The site on YbgC, a bacterial acyl-CoA thioester hydrolase, poses a mixed chemical problem: a binder has to satisfy the backbone of an exposed strand edge while fitting against a neighbouring surface of aromatic and charged side chains. All structures and binding effects described here are computed, and none is measured.

Target sequence: MFVFDHQIRVRYAETDQMGYVYYGNYAAFYEIARTEMLRSTGISYKELEEMGVMLPVTEMKTKYLKPGKYDDLITIRVTIRKKPAVRIVFEYELFNESGELLNQGETTLVFVNMEKNKPCMPPQVFLDKMSKYFN

Starting minibinder, 91 residues: MRRRRRLAIEIIIENNGKYLIAIKDDDKLLFSLVIEPEDEKASVEVTDPDPGESLDPEMMFYINKLINYALTKDFKKLNKVFREFEEKFVS

Modelled complex:
């Protein structure tokens, strides 16, 4: 499996009047972390799109456990457990500096041929980059 | 005049006191909130088969309050916000 950690600092604009992260902003945190995870493989979202393949989110699940707060340094752990095919599933765990689990998420994304607007397998170069993390 | 949205809310109270709130558009589950009073957890599941669509911003404002009041154990405010949510969005 592939595991990747990324850190973000919660900004004031990302919080409500109670100083807690707006529930919808966790989706943006997930996106930041999975984007950097894919970039670290050598094949970014931008490069996939240049190859004519987009990767939209088709499903998201979020579990809120403890509130994130303004100025928290959050470690986002992203995991891909299954080798990507037409679908790729990302799992997320968000920890504060104390190591407390704040939030858990899962996003399902689908590789889409942009010209045909239909699901497709990822480009072979992407599968090759991913192969070392899976049996 | 508000654009019509035929939302249904299902509230299920399980034997352990757990609340499940589901918001549906026809039979499509848009949002579910699980509140576990003993552990004071909230869980949100969002299914979005059209990623360009989002919930009504006013609804999102109330959902954020429901989640954060549950997480901080402010059940008085949680119950008040839930009643306001019902009045505003339940058809």

Residues belong to the binder unless marked as the target's. Strand 4 pairs with the target's edge through backbone hydrogen bonds from A42, V44 and V46 to target Y64, T62 and M60, respectively. Helix 2 lies across target D16, Y20, Y22 and Y23. Each variant is made from the baseline, the best design so far.

In this model, A42->K with S43->T appears to leave the binder worse at binding the target. A42 pairs with target Y64 in the baseline, while S43 only grazes the target strand. The variant cannot be placed reliably, so its contacts offer no explanation.

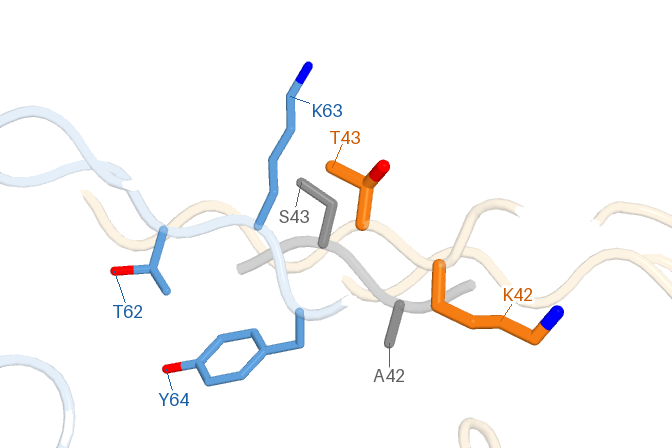
A42->K and S43->T near target T62, K63 and Y64, with old side chains gray, new ones orange and target residues blue. Throughout, dashed lines are the polar contacts of just the one model drawn; the discussion ignores those that don't recur across predictions.

As a result of V44->R and D48->L, predicted affinity decreases sharply. V44 normally rests against target Y64, whereas loop residue D48 hardly reaches the target. Putting a long, charged side chain at that hydrophobic contact is a plausible cause, but the variant's binding geometry is too uncertain to confirm it.

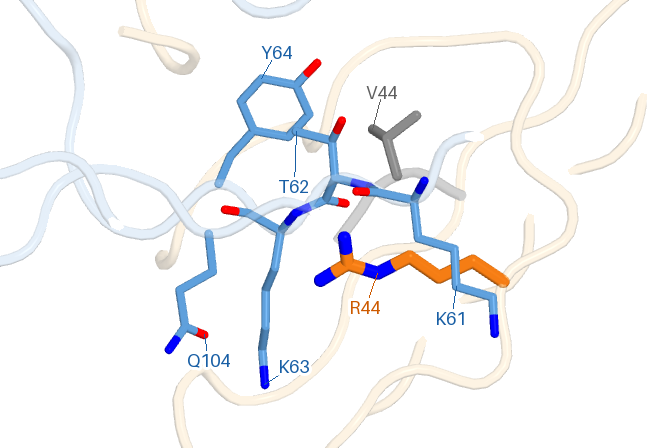
V44->R laid onto the earlier design's pose, near target K61, T62, K63 and Y64.

The variant with E45->H and P51->V is predicted to outperform the baseline, and replaces it. On strand 4, H45 keeps the glutamate's contact with target K61 and adds packing and a hydrogen bond to target E59. V51, in helix 1, makes no lasting contact, so histidine is the likelier contributor. Elsewhere, A42 gains packing against target Y64, and binder M60 loses it against target Y23.

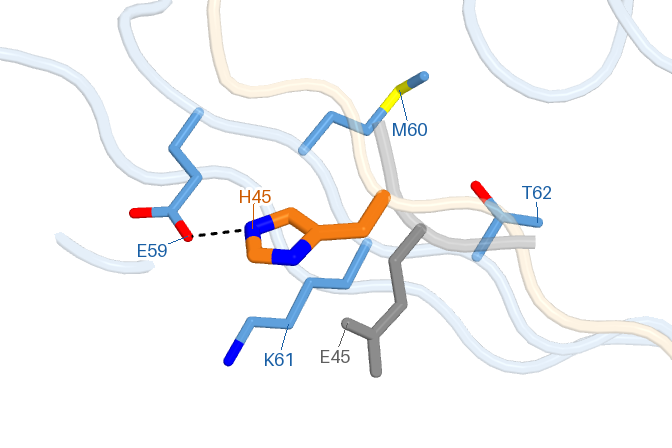
E45->H beside target E59, M60, K61 and T62.

For A42->V, I67->Y and T72->F together, the prediction is a large impairment. All three positions keep their partners, and F72 on helix 2 also reaches target P67. However, N68 and L71 lose packing against target Y20 and K66, respectively, and K41 approaches the like charge of target K63. The added bulk may shift the fit.

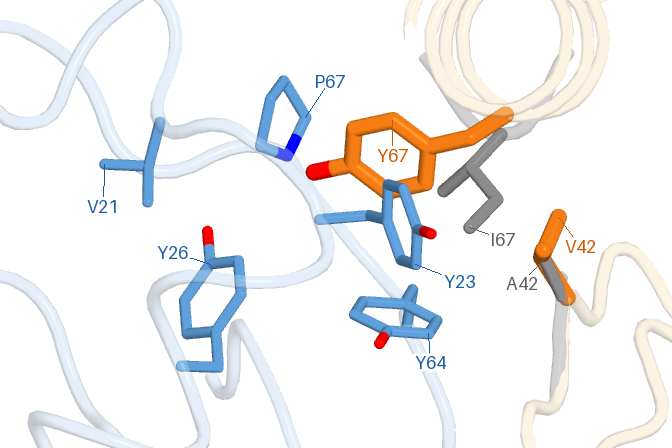
I67->Y and A42->V with target Y23, Y64 and P67.

Y69->K appears to leave modelled binding no better or worse, and the baseline stays. The tyrosine on helix 2 lies against target M18, while lysine finds no steady partner, suggesting that this contact contributes little.

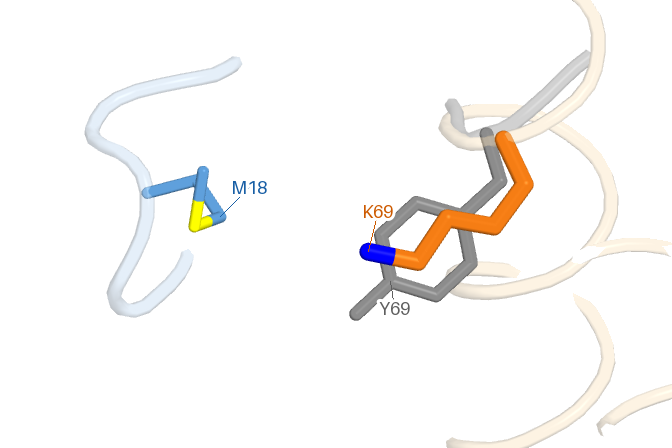
Y69->K near target M18.

With P49->N, predicted affinity holds, and proline is retained. This helix 1 proline sits against target V57 and T58, whereas asparagine only brushes the valine. Binder M60 regains its contact with target Y23, which may offset a small loss.

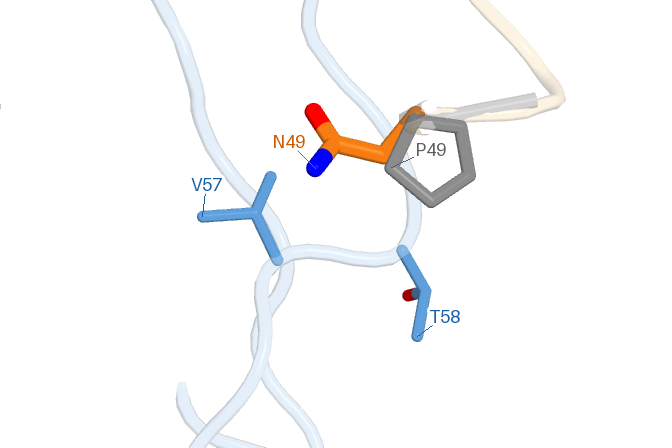
P49->N beside target V57 and T58.

The variant with E40->D, I63->L and L71->F is expected to underperform the baseline. Position 40 remains marginal on strand 4. On helix 2, F71 adds target Y20 to the leucine's partners, but L63 nearly loses target Y23 and Y69 leaves target M18. K41 also nears the positive charge of target K63. The larger ring may win its contact at the expense of the surrounding fit.

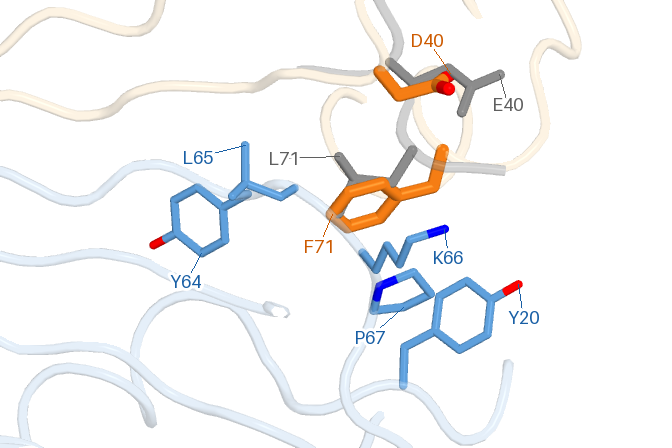
L71->F and E40->D with target Y20, Y64, L65 and P67.

I63->N is a probable wash in the model and is not kept. Asparagine lies against target Y23 as isoleucine does, and V44 now touches that ring too. Position 63 apparently need not be hydrophobic.

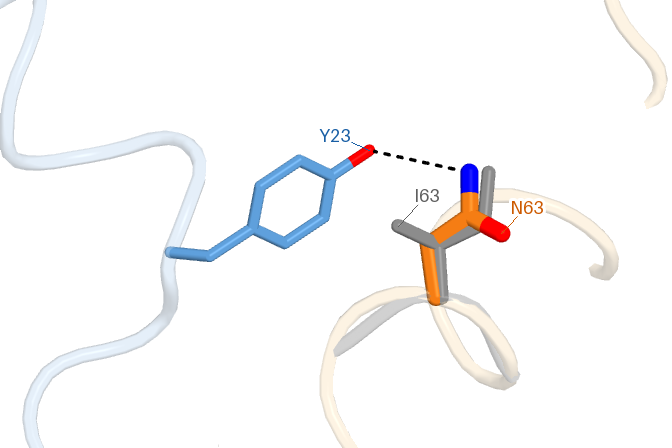
I63->N beside target Y23.

In this model, P49->M appears to make the binder better at binding the target, and it joins the baseline. Methionine keeps the contacts with target V57 and T58 and extends to target E59 and M60. Its long, flexible, nonpolar side chain probably covers surface that neither proline nor asparagine can reach. T47 also settles against target E59, and binder M60 against target Y23.

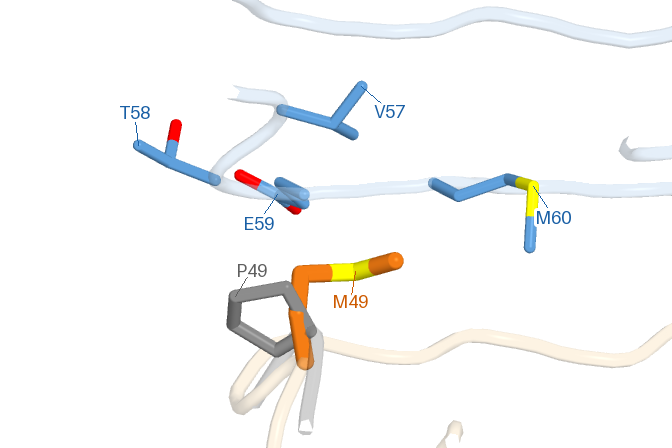
P49->M alongside target V57, T58, E59 and M60.

As a result of H45->E and T72->I, computed affinity decreases. I72 meets target Y20 just as threonine does. E45 still touches target K61 but loses the hydrogen bond and packing with target E59, a fellow acid. This supports a preference for histidine at 45, although neither substitution is tested alone.

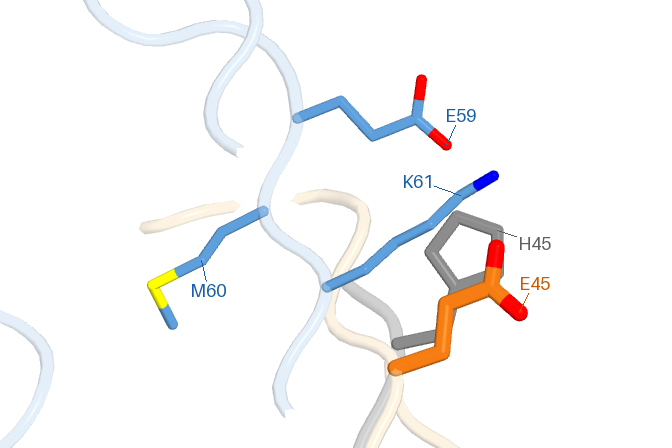
H45->E near target E59, M60 and K61.

The variant combining M60->H, N64->H and N68->K outperforms the baseline in predicted binding, and all three helix 2 substitutions carry forward. H60 replaces methionine's packing against target Y23 with a hydrogen bond. H64 preserves the asparagine's contacts, including hydrogen bonds to target D16 and the backbone of target Y23, and adds packing against the aspartate.

K68 turns a hydrogen bond with target D16 into a salt bridge, staying against target Y20 but leaving target M18. Elsewhere, T47 parts from target E59. Better polar pairing probably outweighs these losses, though the credit cannot be divided among the three.

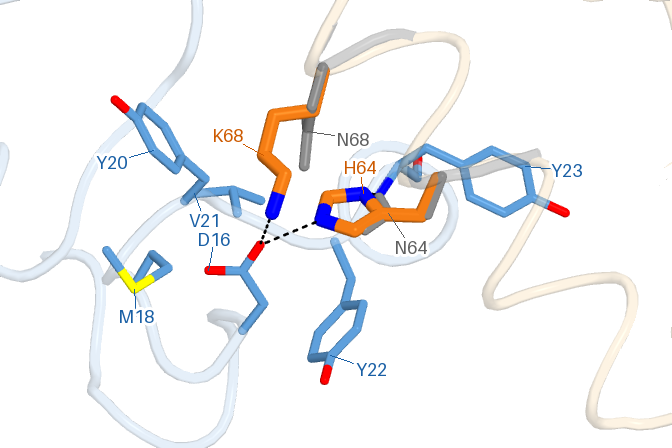
N64->H and N68->K among target D16, Y20, Y22 and Y23.

F31->V with L71->W is a probable impairment, and a large one in the model. On strand 3, valine loses the phenylalanine's faint contact with target Y23. W71 gains target Y20 and a hydrogen bond to the backbone of target Y64, but gives up target L65. Despite some new packing by H60 and K68, A42 stops packing against target Y64 and T72 leaves target Y20, so the indole may be too bulky here.

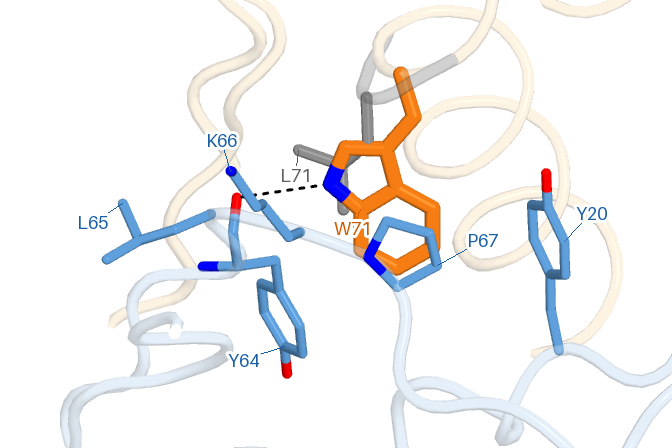
L71->W among target Y20, Y64, L65, K66 and P67.

E40->G with G52->L appears to improve modelled binding, and both enter the baseline. G40 only skims target Y64 and L65, as glutamate does. L52 in helix 1 just reaches target M60, where glycine has no steady contact. These small differences do not explain the gain.

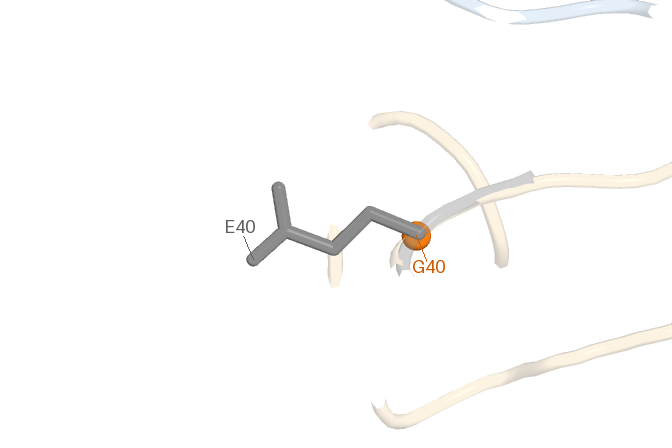
E40->G, with no target residue close enough to be drawn.

With A42->F, V44->L and D48->N, predicted affinity falls steeply. The backbone hydrogen bonds survive, L44 adds target Y23, and N48 remains peripheral. However, K41 loses target L65 and M49 loses target E59. Larger side chains around target Y64 may disturb the seating at both ends of strand 4.

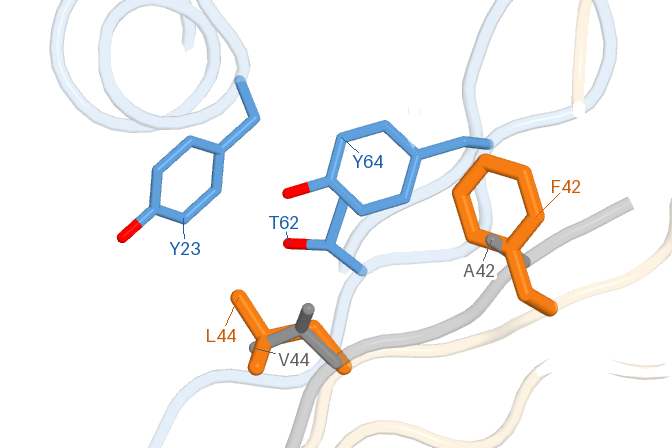
V44->L and A42->F near target Y23, T62 and Y64.

The variant with V44->I and V46->R parallels the baseline in predicted binding and is not adopted. I44 keeps valine's contacts and adds target Y23, while T47 regains target E59. R46 still bonds to target M60 through the backbone, which may be why such a different side chain is tolerated.

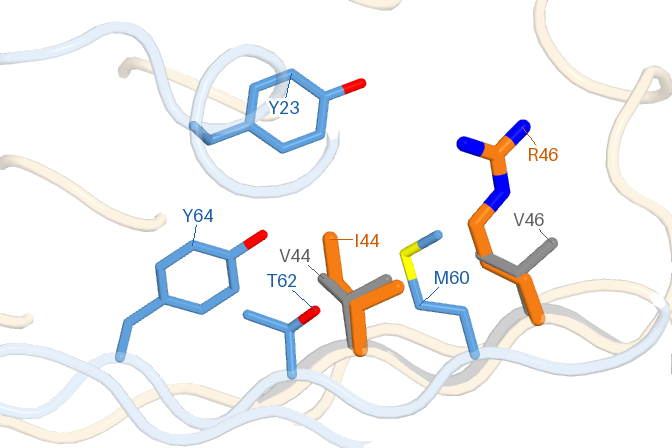
V44->I and V46->R with target Y23, M60, T62 and Y64.

Y62->H is a predicted wash, so tyrosine stays. Neither side chain at this helix 2 position makes sustained contact with the target.

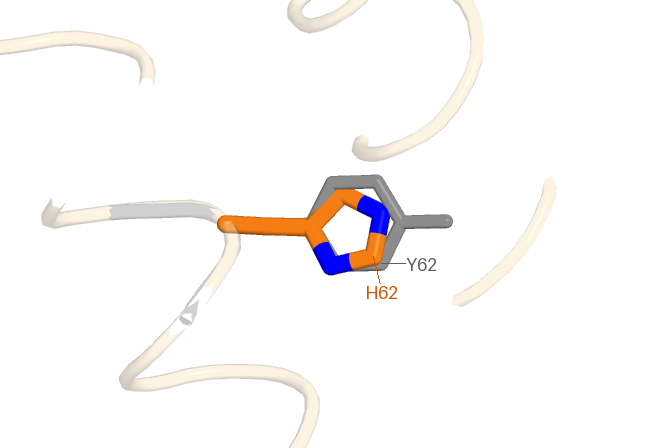
Y62->H, with no target residue near enough to show.

In this model, K41->V, S43->E and A70->T appear to leave binding no better or worse, and none is kept. V41 still lies against target L65, and position 70 remains off the interface. E43 touches target K63 as serine does, with no salt bridge evident despite the opposite charges.

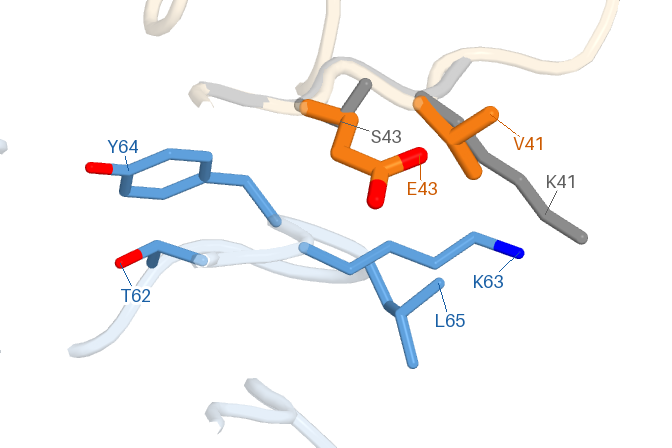
S43->E and K41->V beside target K63, Y64 and L65.

As a result of M49->D and I63->Y, expected affinity decreases. Y63 maintains the contact with target Y23, but D49 loses the whole stretch from target V57 to M60. A short carboxylate is probably a poor replacement for methionine, particularly near the negative charge of target E59.

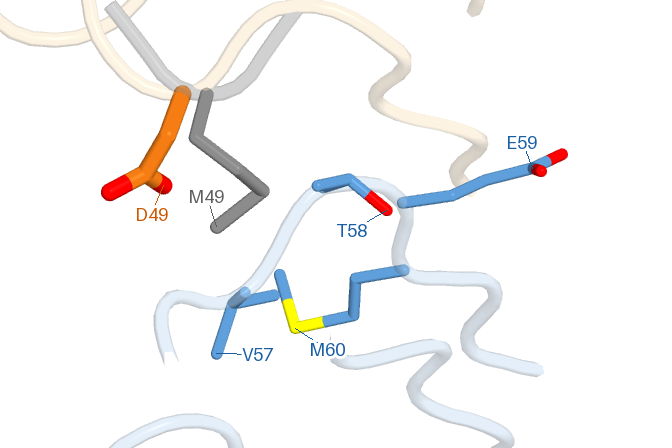
M49->D with target V57, T58, E59 and M60.

The variant with F61->L, I67->S and L71->E is predicted to underperform the baseline. Each position on helix 2 gives something up: L61 nearly loses target Y22, S67 loses target Y23, and E71 loses target L65. S43 and T72 also part from target K63 and Y20, respectively. Thinner hydrophobic packing is the likely cause, though no single substitution can be blamed.

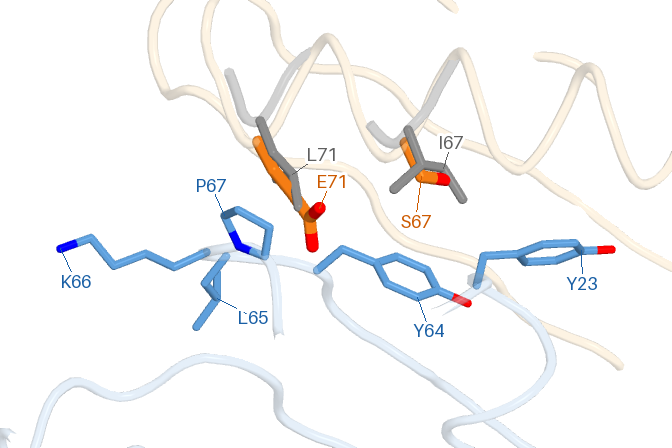
L71->E and I67->S near target Y23, Y64, L65 and P67.

The best design overall carries E40->G, E45->H, P49->M, P51->V, G52->L, M60->H, N64->H and N68->K. It is predicted to bind far better than the start, and its interface is modelled with confidence.

Final sequence: MRRRRRLAIEIIIENNGKYLIAIKDDDKLLFSLVIEPEDGKASVHVTDMDVLESLDPEMHFYIHKLIKYALTKDFKKLNKVFREFEEKFVS

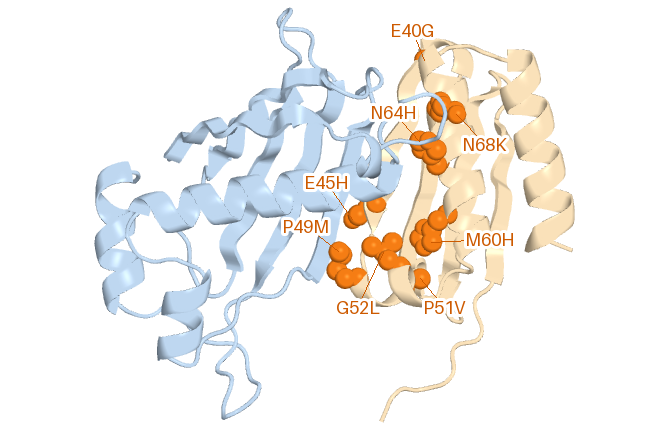
The final complex, with the target pale blue, the binder pale orange and side chains that differ from the start as orange spheres.

The predictions favor a binder that pairs with the target strand through the backbone at 42, 44 and 46, with a small residue at 42 and valine or isoleucine at 44. Along that edge, they favor histidine at 45 to hydrogen-bond with target E59, and a long nonpolar side chain at 49. On helix 2, the preferred combination is H60, H64 and K68 for polar contacts with target Y23 and D16, alongside hydrophobic F61, I67 and L71. Positions 62, 63 and 69 each tolerate a change in chemistry.

The models argue against extra bulk at 42, aromatic rings at 67 or 71, arginine at 44, acids at 45 or 49, and polar replacements at 67 and 71. These cautions all come from combined substitutions, but together they suggest that a new contact is worth little if it disturbs the fit around target Y64.